# Mutational analysis of a minibinder against a DUF2653 protein

The site studied here, on a DUF2653 domain-containing protein from Paenibacillus, poses a mixed chemical problem. Its largely helical surface places aliphatic and aromatic side chains among acidic ones, so a partner must cover nonpolar patches without leaving charged groups buried and unpaired.

Target sequence: MKIIFNEQDLIDSTCVFGASTYNEVIEDIQVELHHEEGKGITATLHATKSQKSYQLSEQDIIDAAAIYLETYHHFDPNQLVIQLYYEEETGFSAEIENH

The starting binder has 63 residues, with two helices followed by a C-terminal loop.

Starting sequence: QNYSFSELQEMYNAAFLRYFALRKSGEASEEEKREARERLHDLFEQMEEVARREGGRFPPGHQ

Nothing here is measured: all structures and effects on binding are computed predictions. Each round mutates the working design, the best binder found so far, and is judged against it.

## 1. Q9→K

The Q9→K mutation is predicted to compromise affinity severely. In the binder's first helix, Q9 hydrogen-bonds to the backbone of target E24 and rests against target I26. The lysine variant has no reliable bound structure, so its contacts are unknown. A longer, charged side chain may be a poor substitute for the amide at this backbone site, despite the acidic surroundings. Q9 stays.

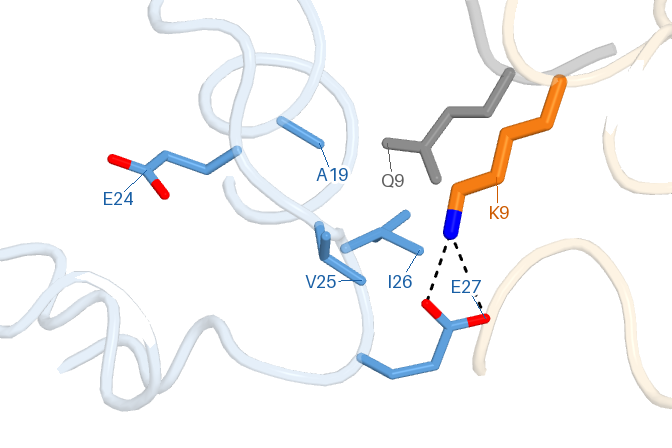
Binder Q9→K near target E24, I26 and E27, with the old side chain in gray, the new one in orange and target residues in blue. These views use one predicted model apiece and draw its polar contacts as dashes; the discussion ignores those that don't recur across predictions.

## 2. Y12→W, F20→W and L40→Q

The variant carrying Y12→W, F20→W and L40→Q has far lower predicted affinity than the working design. Binder Y12 originally covers target V16, F20 lies against target F17, D63 and I67, and L40 in the second helix grazes target T71. The variant cannot be placed with confidence. The larger indole rings may crowd the interface, but no single mutation can be blamed, and none is kept.

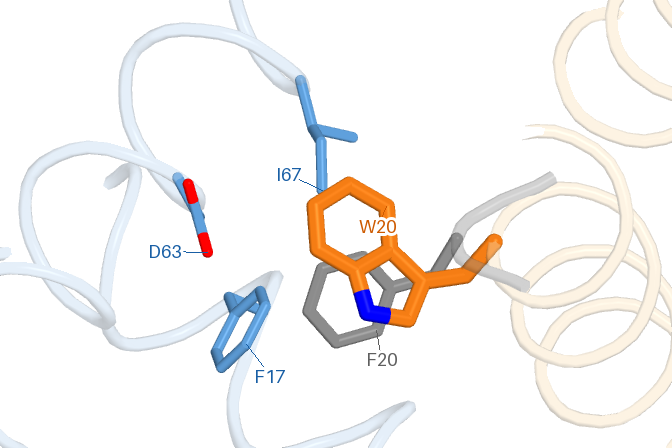
Binder F20→W beside target F17, D63 and I67.

## 3. N13→R, F16→A and H62→S

Under N13→R, F16→A and H62→S, computed affinity goes down sharply. Binder N13 hydrogen-bonds to target S20 and N23, F16 sits among target F17, S20 and I67, and loop residue H62 makes only marginal contact. No dependable complex emerges for the variant. Removing the F16 ring plausibly leaves a hydrophobic gap, although the other mutations may contribute. The set is discarded.

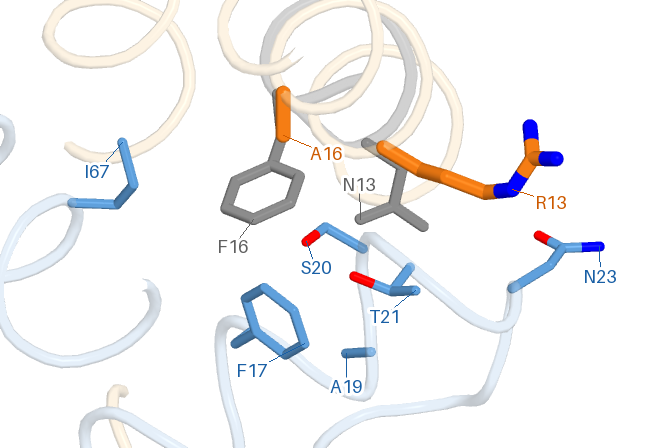
Binder N13→R and F16→A with target F17, S20, N23 and I67.

## 4. E38→N

Predicted binding with E38→N holds. Binder E38, in the second helix, has no persistent partner, and asparagine only brushes target H74. Nearby packing shifts a little: binder L40 replaces F44 against target T71, and binder R23 settles against target E70. Position 38 appears peripheral, and the working design keeps E38.

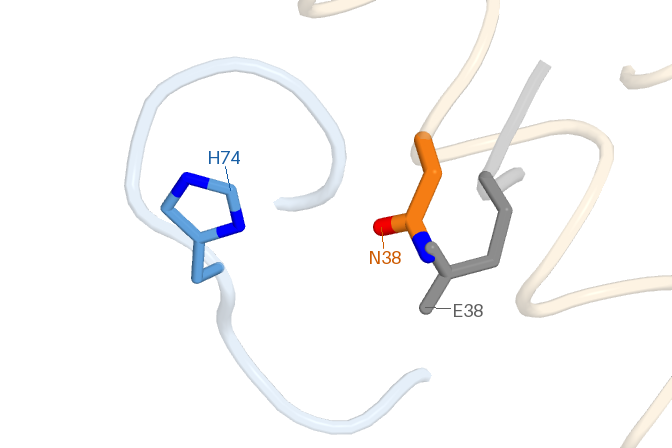
Binder E38→N near target H74.

## 5. R23→H

The R23→H variant is predicted to be a weaker binder than the working design. From the first helix, R23 forms salt bridges with target D63 and E70 and lies along target I67. The variant's binding geometry is uncertain, but histidine is shorter and mostly uncharged at neutral pH, so it probably cannot sustain those bridges. R23 is retained.

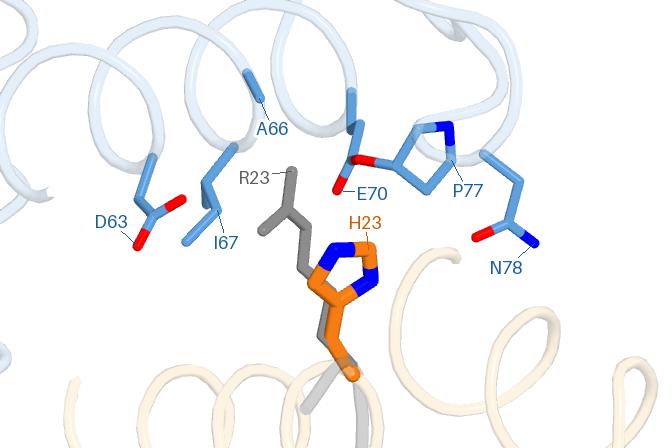
Binder R23→H with target D63, I67 and E70.

## 6. G61→A

The G61→A mutation boosts predicted affinity. In the binder's loop, G61 makes a backbone hydrogen bond to target D12, whereas A61 has no stable contact in this variant. The gains lie elsewhere: binder R57 forms a salt bridge with target D12, and binder Q9 and H41 gain hydrogen bonds to the backbone of target I26 and T71, respectively. Alanine restricts backbone freedom and may favor a better-fitting loop conformation. This variant becomes the working design.

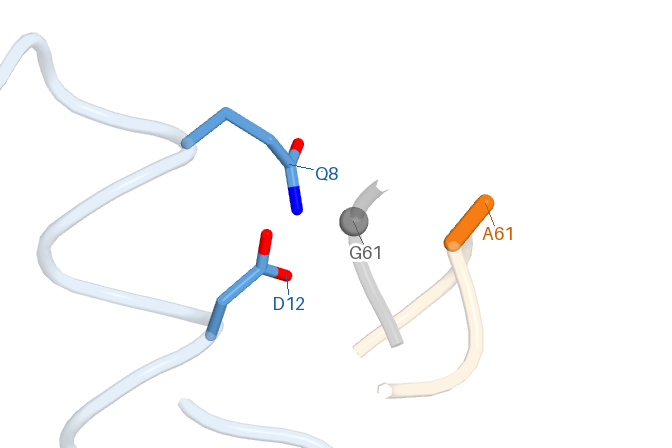
Binder G61→A near target Q8 and D12.

## 7. F16→G, H41→R and P60→F

With F16→G, H41→R and P60→F, modelled affinity is far lower than that of the working design. Beforehand, binder F16 covers target F17, S20 and I67, H41 engages target T71 and H74, and P60 meets target I26 and E27. No trustworthy arrangement is found afterward. Glycine removes a ring and tends to destabilize helices, while replacing proline may loosen the loop. These effects cannot be separated, and all three mutations are dropped.

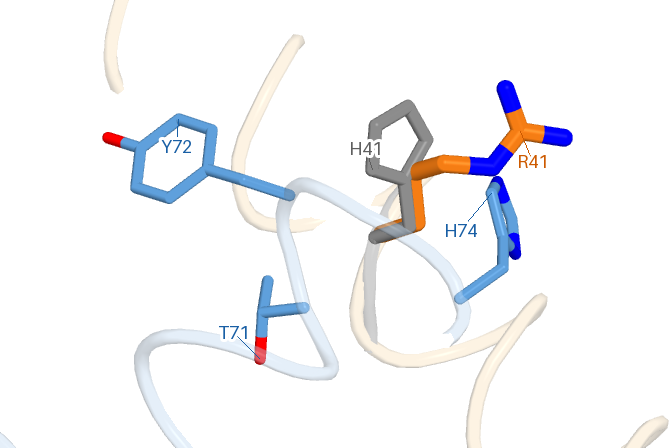
Binder H41→R near target T71, Y72 and H74, with the variant superimposed on the earlier design's pose.

## 8. Q9→N, F20→L and H62→S

Under Q9→N, F20→L and H62→S, expected affinity falls steeply. Binder Q9 reaches the backbone of target E24 and I26, which the shorter asparagine may fail to do. Leucine lacks the flat face that F20 offers to target F17 and I67, while binder H62 only skims target Q30. These explanations remain tentative because the variant has no well-defined bound position. The working design is unchanged.

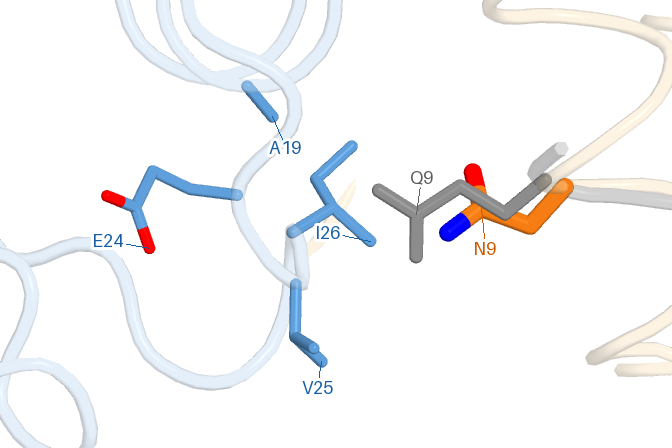
Binder Q9→N with target A19, E24, V25 and I26.

## 9. E38→D

Modelled binding with E38→D holds steady. Aspartate preserves the charge on a shorter side chain and lightly touches target H74, where glutamate has no lasting contact. As in round 4, this second-helix position seems to contribute little, and E38 remains.

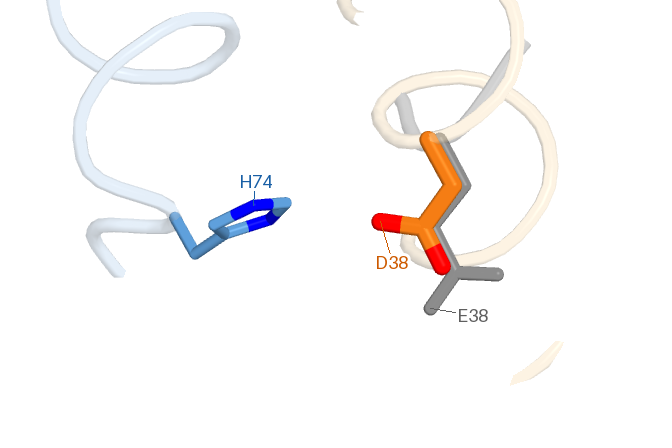
Binder E38→D near target H74.

## 10. H62→S

The H62→S variant is a weaker binder than the working design in the prediction. Binder H62 makes only glancing contact with target Q30, and serine has no regular partner. However, the surrounding loop rearranges: R57 loses its salt bridge to target D12, P59 leaves target V16, and P60 exchanges target E27 for C15. Histidine may therefore support the loop's conformation indirectly, and it is kept.

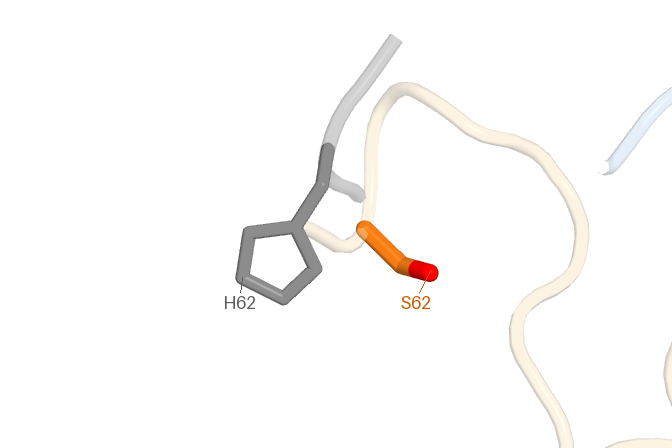
Binder H62→S, with the old binder superimposed on the new pose and no target residue close enough to be drawn.

## 11. N13→R, A14→I and F44→Y

Together, N13→R, A14→I and F44→Y greatly boost predicted affinity. Binder R13 gives up the hydrogen bond to target S20 but keeps one to N23 and lies against both. In the second helix, Y44 retains packing with target Y68 and Y72 and adds a hydrogen bond to Y68. I14, like the alanine before it, has no consistent target contact.

Elsewhere, binder R37 gains packing against target E70, while H41 loses its hydrogen bond to target T71 and E48 disengages from target Y72. The tyrosine hydroxyl and the longer arginine chain are plausible contributors, though neither is tested alone. All three mutations enter the working design.

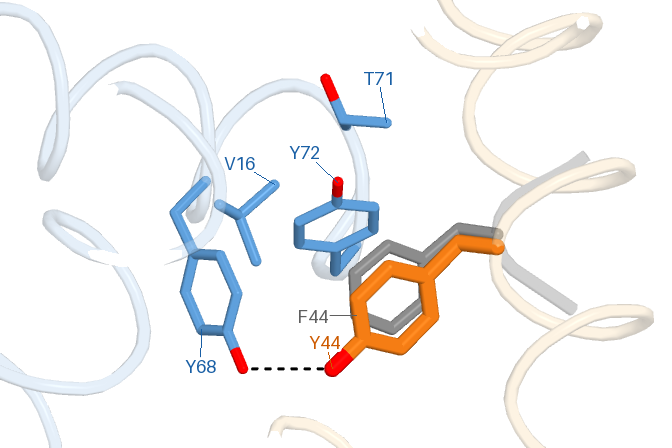
Binder F44→Y with target V16, Y68, T71 and Y72.

## 12. F16→L, F20→I and Y44→F

The variant combining F16→L, F20→I and Y44→F has far lower computed affinity. Binder F16 and F20 jointly cover target F17 and I67, and Y44 hydrogen-bonds to target Y68. The variant yields no credible complex. Hydrophobicity alone may be insufficient without the shape of the rings, although the simultaneous loss of the hydroxyl confounds that reading. The mutations are rejected.

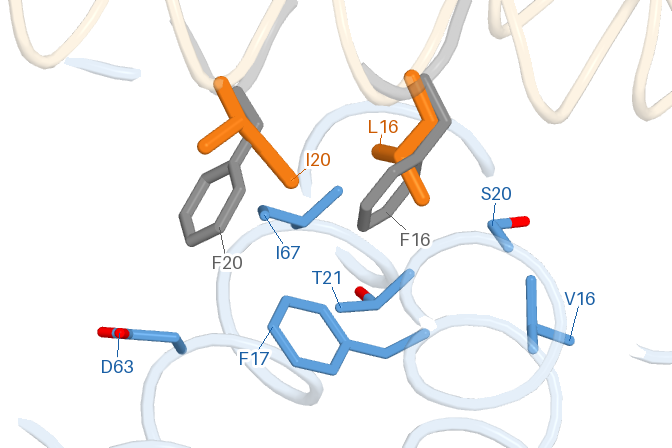
Binder F16→L and F20→I with target F17, S20, D63 and I67.

## 13. R37→L

Under R37→L, predicted affinity goes up. Leucine preserves this second-helix position's packing against target E70 and P77 and extends it to T71. Binder Y19 and K33 also come to rest on target P77, K33 hydrogen-bonds to target N78, and binder E30 no longer sits near the like-charged target D76. Closer packing and reduced repulsion may explain the gain. L37 is carried forward.

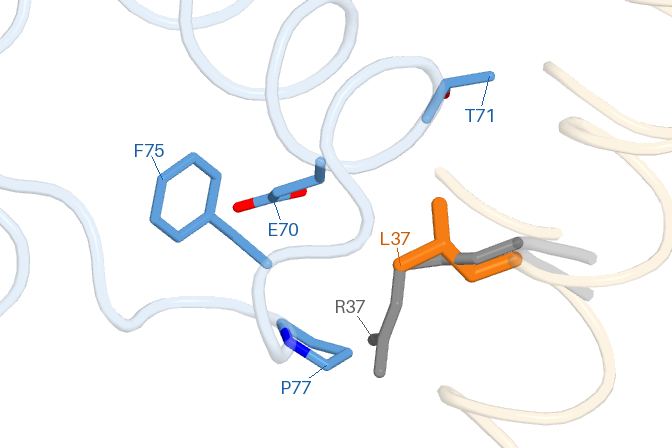
Binder R37→L with target E70, T71, F75 and P77.

## 14. L37→R, E54→R and G56→R

Computed binding with L37→R, E54→R and G56→R improves. In the binder's loop, R56 forms a salt bridge with target E27 where glycine had no stable contact, and R57 gains packing against target Q8. Position 54 remains unengaged. Restoring R37 gives up its predecessor's contact with target T71, along with the Y19 and K33 contacts gained in round 13. The new bridge, perhaps aided by greater positive charge near an acidic target, seems to outweigh that loss. The working design adopts all three.

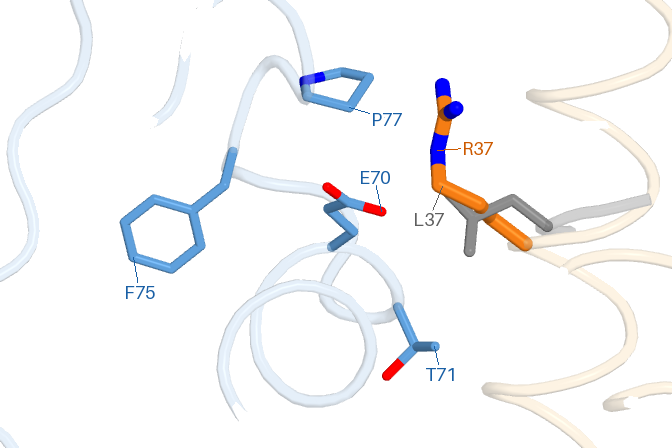
Binder L37→R with target E70, T71, F75 and P77.

## 15. Q9→D, R13→N and F20→Y

The variant with Q9→D, R13→N and F20→Y is predicted to be a much weaker binder. D9 keeps the contacts with target I26 but loses the backbone hydrogen bond to E24. N13 hydrogen-bonds to target S20 but loses N23, while Y20 preserves packing against target F17 and I67. Adding an acid and removing an arginine near target E24 and E27 may be electrostatically costly. None is retained.

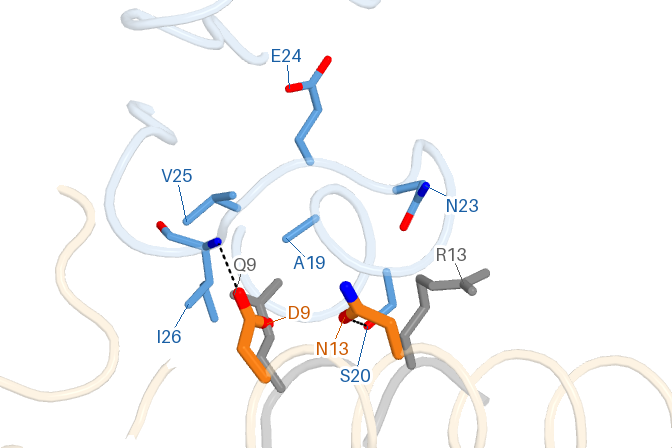
Binder Q9→D and R13→N with target S20, N23, E24 and I26.

## 16. F20→R, Y44→F and P60→L

The F20→R, Y44→F and P60→L mutations severely compromise modelled affinity. Binder R20 still meets target F17 and gains a hydrogen bond to T21, but loses I67. F44 touches target Y68 without hydrogen-bonding to it, and L60 keeps target E27 but loses I26. Each mutation removes a contact, so the cost may be shared. The working design stands.

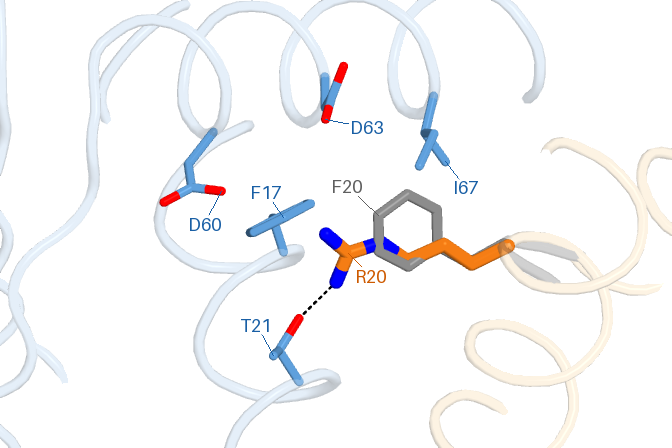
Binder F20→R with target F17, T21, D63 and I67.

## 17. Y19→H, E30→N and R57→Q

With Y19→H, E30→N and R57→Q, predicted affinity is far lower. Binder H19 reproduces tyrosine's contacts with target I67 and E70, and N30 loses only a faint contact with target N78. Q57, however, forfeits both the salt bridge to target D12 and packing against Q8, and binder P59 leaves target V16. Binder R37 and H41 gain contacts with target D76 and H74, respectively, which apparently do not compensate. A loosened loop is a plausible but unisolated cause, and the variant is set aside.

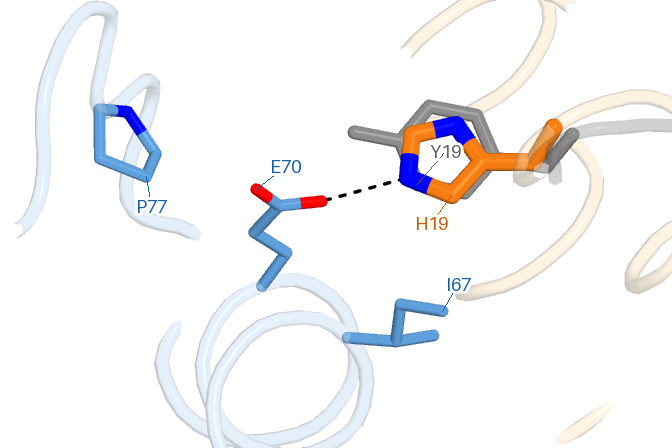
Binder Y19→H with target I67, E70 and P77.

## The final design

The best design is that of round 14, with predicted binding far better than at the start. It carries N13→R, A14→I, F44→Y, E54→R, G56→R and G61→A. In this complex, binder A61 makes a backbone hydrogen bond to target Q8 and touches target C15.

Final sequence: QNYSFSELQEMYRIAFLRYFALRKSGEASEEEKREARERLHDLYEQMEEVARRRGRRFPPAHQ

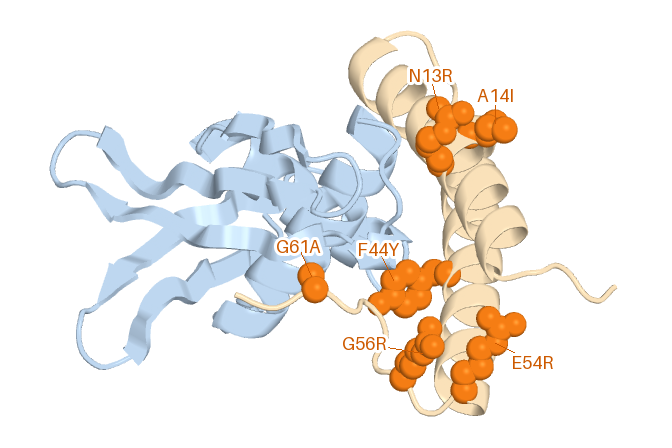
The final complex, with the target in pale blue, the binder in pale orange and side chains that differ from the start as orange spheres.

## What the target wants from a binder

The predictions favor phenylalanines at binder positions 16 and 20, covering target F17 and I67. Every variant replacing either fares far worse, although each also carries other mutations. Around this core, they favor polar side chains with sufficient reach: Q9 for the backbone of target E24 and I26, R13 for target S20 and N23, R23 for target E70, and Y44 for target Y68. Support for R13 and Y44 comes only from combined mutations.

In the loop, the favored design pairs R56 and R57 with target E27 and D12, rests F58 and P60 on target I26, and keeps A61 and H62, which may shape the backbone. At binder position 37, leucine is favored over arginine when compared alone, while position 38 tolerates both small polar replacements tried.

The predictions argue against altering the core rings, placing a charge at position 9, or replacing the arginines that pair with target acids. They also caution against assuming that a loop residue with little direct contact is free to change.